A nanobody interface with a STAS domain-containing protein

The starting design was a nanobody (VHH) that lay across a largely helical face of a STAS domain-containing protein from the TACK group, with its CDR3 reaching toward a neighbouring strand. All structures and effects on binding described here were computed rather than measured.

Target sequence: MSERRKVLIDVFPTGICGCGQRQSENIELFNLMREVKRDFEGKVELNIMDYGTHIDEALLRLNQILEASGKGRLIELGLGAQLFRSLIPLIAINGKIAFTTSVPSKEALYAKIREALMT

Starting nanobody: QVQLQESGGGLVQTGGSLRLSCKASGRTSDIILMAWSRQAPGKQREFVASIIIRDGETYYSGSVKGRFTVSRDNAKETVYLQMNDLKPEDSAVYYCAAILLLPEDDGYVVGPYWGRGTQVTVSS

Predicted complex (target, then binder):
Amino acid sequence: MSERRKVLIDVFPTGICGCGQRQSENIELFNLMREVKRDFEGKVELNIMDYGTHIDEALLRLNQILEASGKGRLIELGLGAQLFRSLIPLIAINGKIAFTTSVPSKEALYAKIREALMT
Amino acid sequence: QVQLQESGGGLVQTGGSLRLSCKASGRTSDIILMAWSRQAPGKQREFVASIIIRDGETYYSGSVKGRFTVSRDNAKETVYLQMNDLKPEDSAVYYCAAILLLPEDDGYVVGPYWGRGTQVTVSS
């Protein structure tokens, strides 16, 4: 038995963006991530990209995910922060967008995680 | 696929005002961000203003903040740029841009799609 790589899950929660904070959505998202960590212990690695406290790191990671999805370098157009705010909450699995603009159901998220574990 | 058509450019005196419009057609329900950029002769294209479609939040470059206002008409998928207190350095071709999020399984960001541009000339 040999598992050499965990499934990487990047999580971009809803933060303060000058138009308010969606606290209940963030609570729902973090509760879901706590369940993922429990139910997939040792099989997933969660990377929480909190826009409100680490914006430069979050924008860099988002750009990497967009490049992997065949998208251009949107940061160079001065649109990186605006694009980030347009897409959160966002979950990426192994560097590819899986869910965006809303928190997924547990069933939908688990299906994608299980799919990623089999590859 | 989205097409963008700008209008409202023209010649105006220093201190004057213009209102640009950008009308989107095609897959307009997938647009998540619209922006204005401009390019003067011999210069690189620069960001002017943007609006996030979902919540209406707006952003401005430092050179236009306080003078320009971006807004939208939700019913018509039209974005506006109100330009007040115009200066000769605001002279440029103004371009509208749209970025889309397609509803495919993986989520798919496309764009920017650009309009043809509209000339703004501010005389002293």

Residues were numbered sequentially along each chain, not by an antibody scheme. In CDR1, I32 rested against target S86 and L87, and L33 against target L79 and Q82. In CDR2, S50 hydrogen-bonded to target Q82, while I52, E57 and Y59 gathered around target R85, and R54 hydrogen-bonded to the target backbone at R85, I88 and T101. CDR3 covered several target leucines with I99, L101, V109 and P112, and its D106 formed a salt bridge with target K96. Each mutant of the nanobody was made from, and compared with, the best design so far, called the current lead.

The first mutant, I32->V/E57->D, scored far below the starting design and was not kept. Both substitutions shortened a side chain, which may have withdrawn position 32 from target S86 and L87 and strained the salt bridge from position 57 to target R85. The mutant could not be placed reliably on the target, however, so its contacts were unknown.

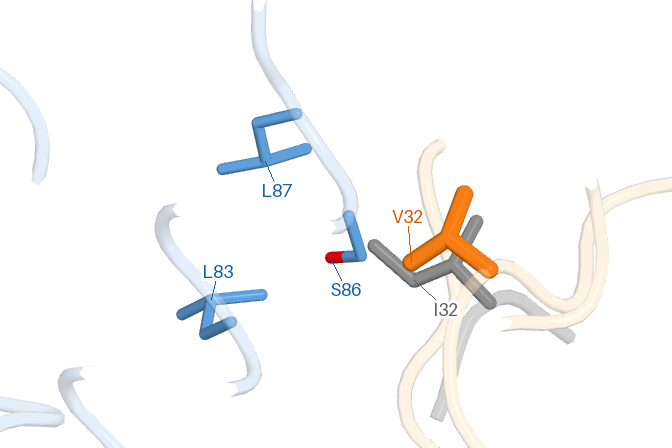
I32->V beside target L83, S86 and L87, with the old side chain in gray, the new one in orange and target residues in blue. Only one of the repeated predictions is pictured each time, with dashes for its possible hydrogen bonds; the description keeps to bonds found in a majority of the models.

Y108->F/G111->D outperformed the starting design in silico and became the current lead. Y108 had lacked a stable partner, whereas F108 lay along the target strand from I97 to T100 and made a backbone-to-backbone hydrogen bond with I97. G111 had only grazed target K71 and L74, while D111 formed a salt bridge with K71. Nanobody L33 also gained contact with target L83, although V109 lost target L87. Both the covered nonpolar strand and the new charge pair could have helped, and their shares could not be separated.

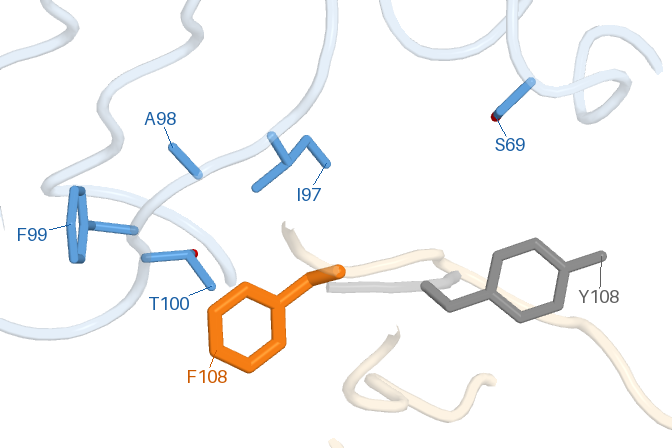
Y108->F with target S69, I97, A98, F99 and T100.

I32->D/L33->V/F108->L was predicted to diminish binding sharply and was discarded. No dependable model of the complex emerged. Judging from the lead, the mutant put a charge beside nonpolar target L87, shortened the side chain meeting target Q82 and L83, and took the aromatic ring off the strand, any of which might have been costly.

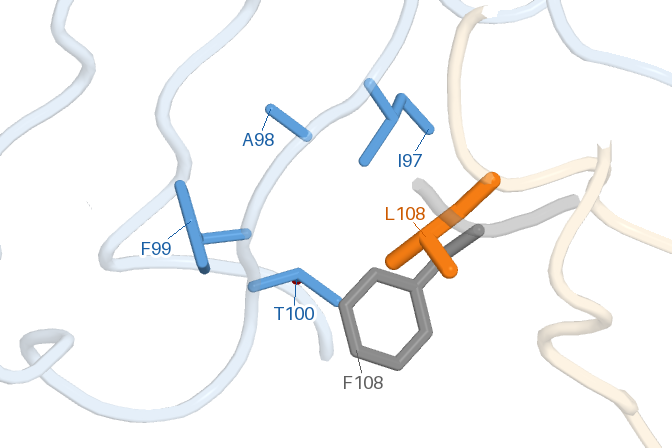
F108->L with target I97, A98, F99 and T100.

D30->S/I99->Y/D105->A scored above the current lead and replaced it. I99 had touched target L74 and L83; the larger Y99 kept L83 and exchanged L74 for I75 and L79. Position 30 had no lasting contact in either form, and position 105 stayed at the fringe of target K112. The altered hydrophobic packing was the most visible explanation, although removing two acidic side chains may also have mattered.

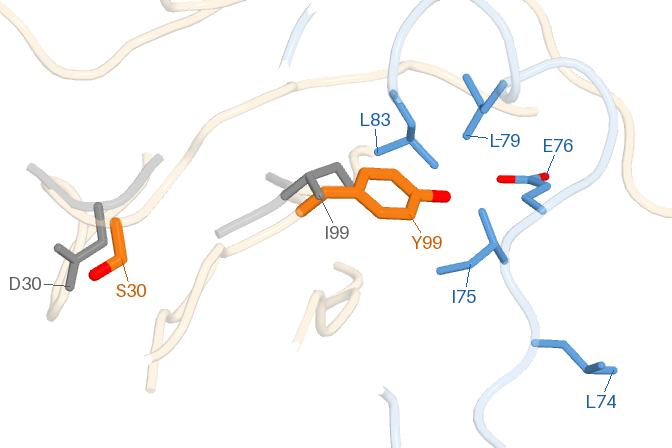
I99->Y and D30->S, shown with target L74, I75, L79 and L83.

R54->S/D106->E underperformed this new lead by a wide margin in silico. R54 had hydrogen-bonded to the backbone of target R85 and I88, despite lying near the positive charge of target R22, and the short serine made no lasting contact. E106 kept the charge of aspartate but lost its salt bridge with target K96. The mutant thus gave up polar contacts in two loops at once.

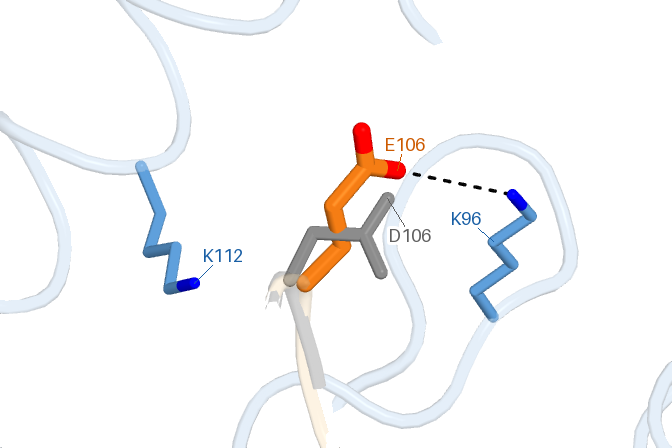
D106->E with target K96 and K112.

For Y99->H/L101->S, the prediction was a large loss of binding, and the lead was retained. Y99 had covered target I75, L79 and L83, and L101 had met target L87 and T100. Smaller, more polar side chains would be expected to suit this mostly hydrophobic surface poorly, but the mutant's position was too uncertain to confirm that reading.

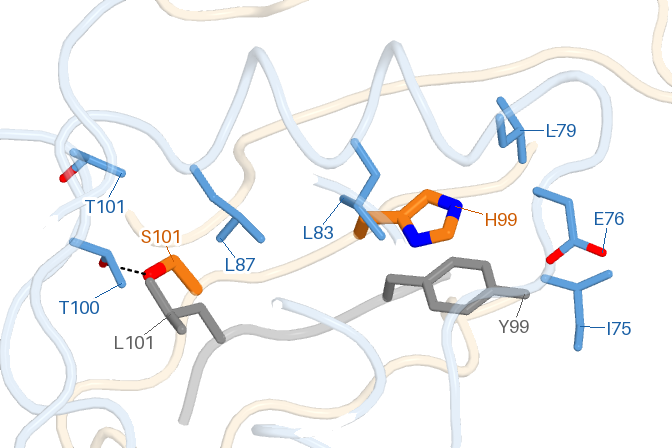
Y99->H and L101->S with target I75, L79, L83, L87 and T100.

I52->L/D55->N/L101->I scored far below the current lead. In the lead, I52 fitted against target Q82, R85 and S86, D55 formed a salt bridge with target R85, and L101 met target L87 and T100. The mutant yielded no trustworthy complex. Neutralising D55 was one possible cause; another was shape, since leucine and isoleucine branch at different carbons and need not fill the same space.

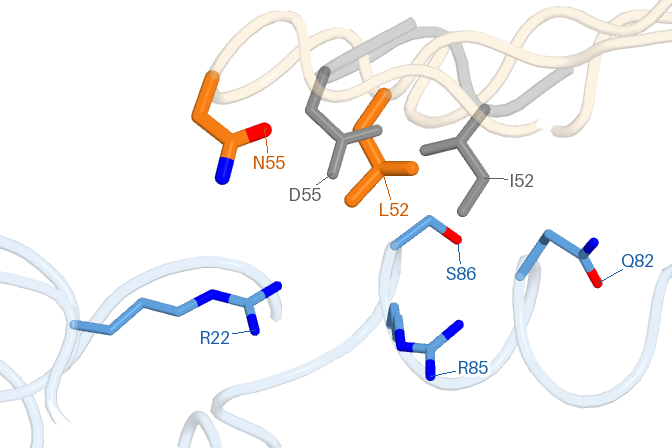
I52->L and D55->N with target R22, Q82, R85 and S86.

R54->M/V110->I/P112->E was predicted to diminish binding greatly. Methionine removed the like-charge pairing with target R22, but also the hydrogen bonds to the target backbone, which its side chain cannot donate. Position 110 moved from target L66 and L87 to L74, and E112 only brushed target L77. The lost bonds and displaced packing apparently outweighed any relief from repulsion.

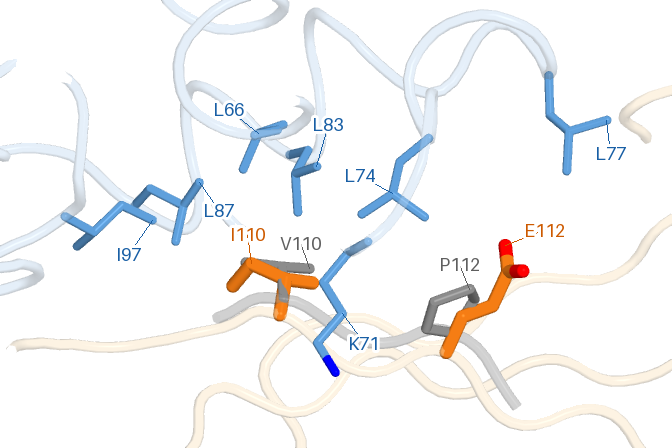
V110->I and P112->E with target L66, L74, L77 and L87.

Y59->S/G107->R/F108->Y scored about level with the current lead and was not carried forward. S59 still touched target Q82, and Y108 preserved both the backbone bond to target I97 and the packing along the strand. R107 added a hydrogen bond to the backbone of target A68 and contact with K96, while the salt bridge from nanobody D55 to target R85 disappeared. Gains and losses may have cancelled. In this background, either aromatic ring could occupy the strand site.

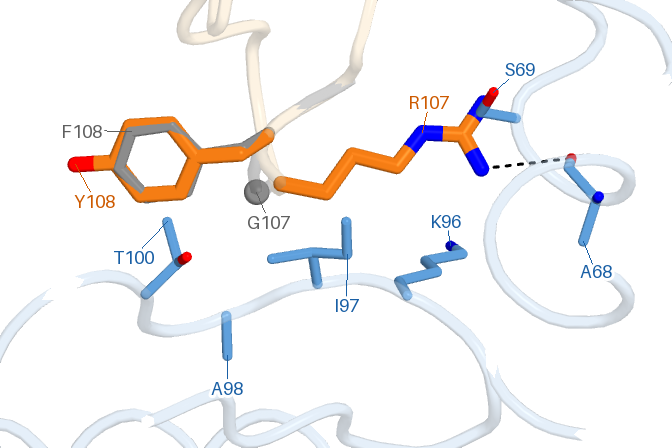
F108->Y and G107->R with target A68, K96, I97, A98 and T100.

In silico, S50->N/Y59->W/E104->Y heavily underperformed the lead. The local contacts explained little: N50 still hydrogen-bonded to target Q82, W59 still leaned on it, and position 104 had been marginal from the outset. Elsewhere, nanobody D55 lost its salt bridge with target R85 and F108 lost target T100, so the bulkier residues may have shifted the fit.

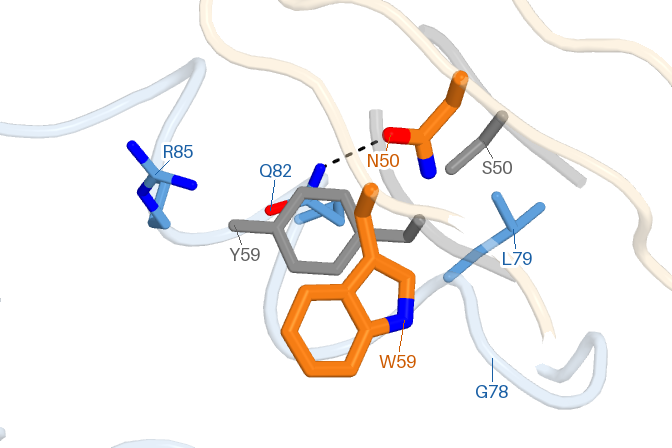
S50->N and Y59->W with target G78, L79, Q82 and R85.

L33->K/S50->I scored far below the current lead. L33 had nestled against target Q82 and L83, and the hydroxyl of S50 had bonded to Q82. Lysine presumably brought charge into a partly nonpolar site, while isoleucine offered no side-chain hydrogen bond. The new contacts could not be assigned because the binding mode was unresolved.

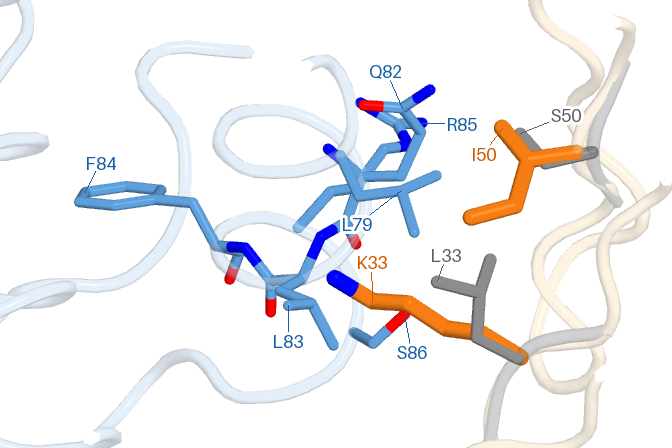
L33->K and S50->I, laid onto the earlier design's pose, with target L79, Q82 and L83.

A steep fall in binding was predicted for L33->R/R54->G. Here too the complex could not be modelled with any certainty. A long cation replaced the leucine beside target L83, and glycine removed the side chain that had reached the backbone of target R85 and I88. Either change could have accounted for the result.

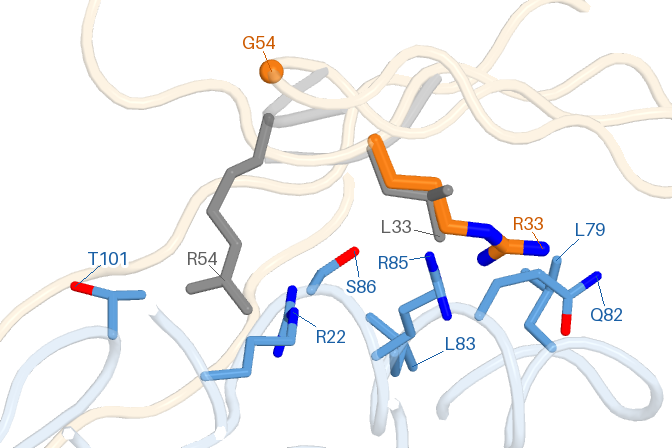
L33->R and R54->G, laid onto the earlier design's pose, with target R22, Q82, L83 and R85.

L33->V/R54->K underperformed the lead severely in silico. V33 kept target L83 but no longer reached Q82. K54 remained near target R22 yet made neither of the backbone hydrogen bonds. Positive charge alone therefore seemed a poor substitute for arginine's guanidinium group, which can donate to several carbonyls at once, although the shorter residue at position 33 may have shared the cost.

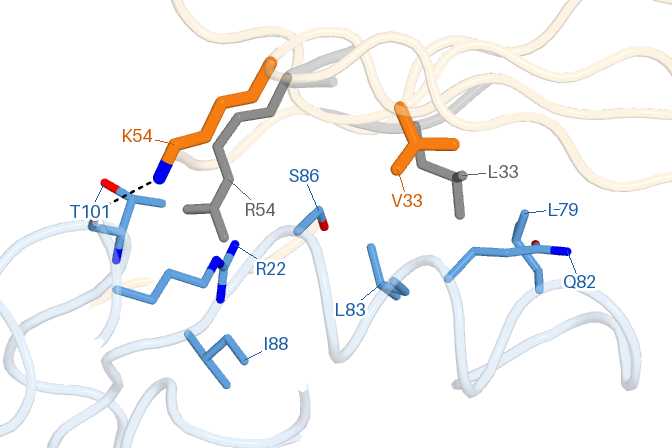
R54->K and L33->V with target R22, Q82, L83 and I88.

The mutant S50->F/D111->E scored far below the current lead. In that lead, D111 only skimmed target G70, and the longer E111 restored a salt bridge with target K71. F50, however, traded the hydrogen bond to target Q82 for packing against L79 and Q82, and nanobody L33 lost its own contact with Q82. Disruption around this glutamine probably cost more than the salt bridge returned.

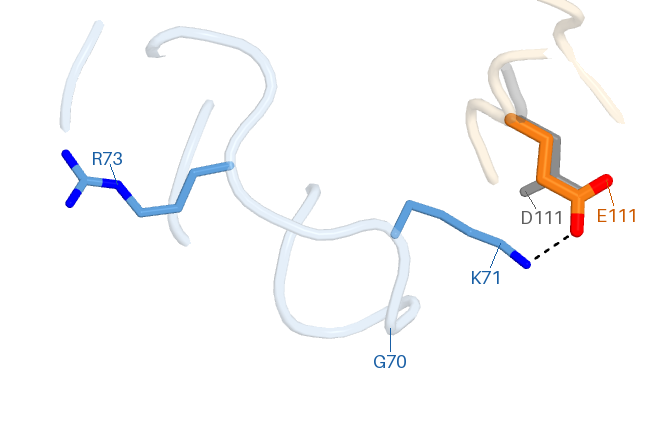
D111->E with target G70, K71 and R73.

I52->F/Y99->W/P112->V was predicted to diminish binding by a large margin. F52 kept the same target neighbours, W99 held target L79 and L83 but lost I75, and V112 gave up a faint contact with target L74. Nanobody R54 also lost its bond to the backbone of target R85, suggesting that the added bulk disturbed nearby geometry.

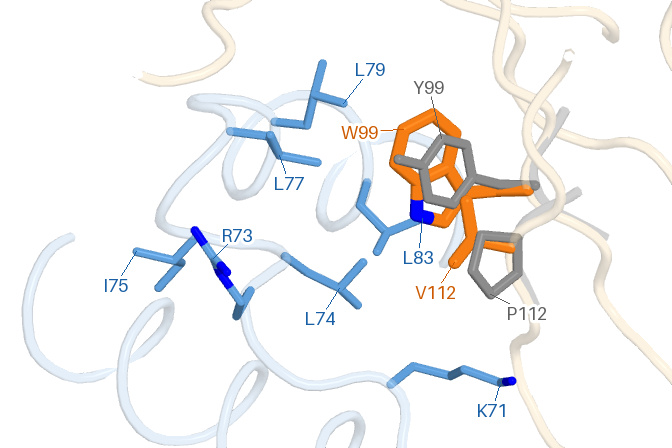
Y99->W and P112->V with target L74, I75, L79 and L83.

D106->Q/F108->Q underperformed in silico, leaving the lead unchanged. Neutral Q106 lost the salt bridge and scarcely reached target K96. Q108 retained the backbone bond and packing with target I97 but no longer covered A98 and T100. Backbone pairing thus survived without an aromatic ring, whereas broad coverage of the strand seemed to need one.

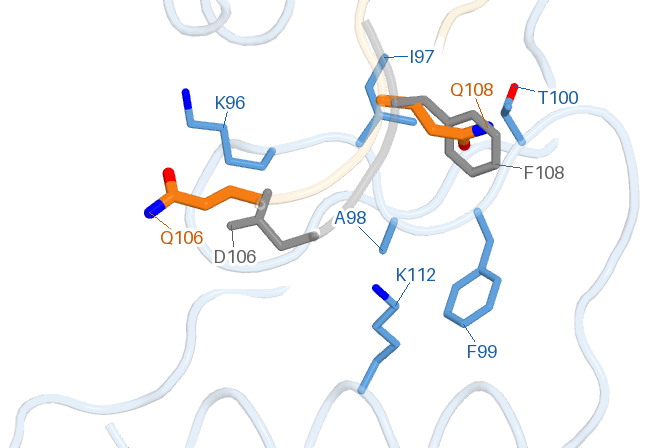
F108->Q and D106->Q with target K96, I97, A98 and T100.

Y99->V/D106->W was predicted to boost binding and became the current lead. V99 left target I75, L79 and L83 for L74, while nanobody L33 picked up target L79 and framework W114 met target L77. W106 replaced the salt bridge with packing against target K96, plausibly along the lysine's aliphatic stem, and made a backbone hydrogen bond with target K112. Neither substitution was tested alone, but together they showed that the ring at 99 and the charge at 106 were dispensable.

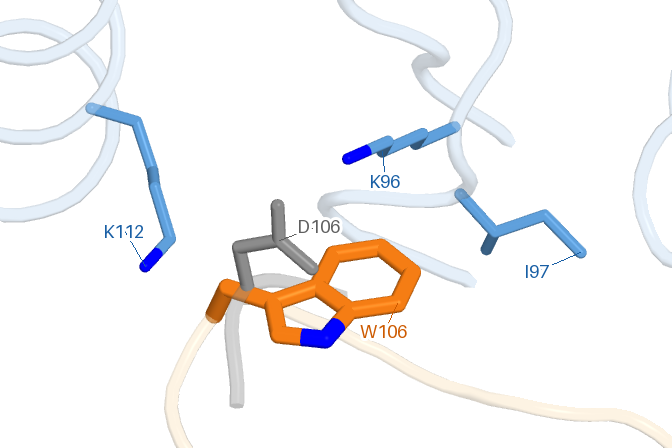
D106->W with target K96, I97 and K112.

This mutant was the best design overall. It carried D30->S/I99->V/D105->A/D106->W/Y108->F/G111->D relative to the starting nanobody, scored far above it, and had a confidently predicted interface.

Final nanobody: QVQLQESGGGLVQTGGSLRLSCKASGRTSSIILMAWSRQAPGKQREFVASIIIRDGETYYSGSVKGRFTVSRDNAKETVYLQMNDLKPEDSAVYYCAAVLLLPEAWGFVVDPYWGRGTQVTVSS

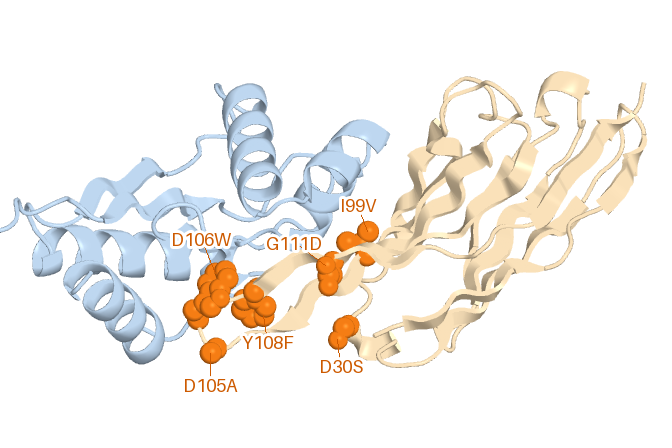
The whole final complex, with the target in pale blue, the nanobody in pale orange and side chains that differ from the start as orange spheres.

Taken together, the predictions favored preserving the CDR1 and CDR2 contacts with the target segment from L79 to I88. On the nanobody, this meant aliphatic I32, L33 and I52, a small hydrogen-bonding serine at 50 for target Q82, arginine at 54 for the target backbone, and an acidic residue at 55 near target R85. In CDR3 they favored an aromatic residue at 108 along the target strand, hydrophobic L101 and V110 against target L87, and aspartate at 111 within reach of target K71. Positions 99 and 106 allowed more freedom, with valine and tryptophan the best pairing found.

The predictions disfavored mutants that shortened or charged nanobody positions 32 and 33, enlarged 50, reshaped 52 or 101, replaced R54 even with lysine, or removed the ring at 108. Because substitutions always came in groups, these preferences remained inferences, best supported at positions 33, 50 and 54, where several different replacements all accompanied large predicted losses.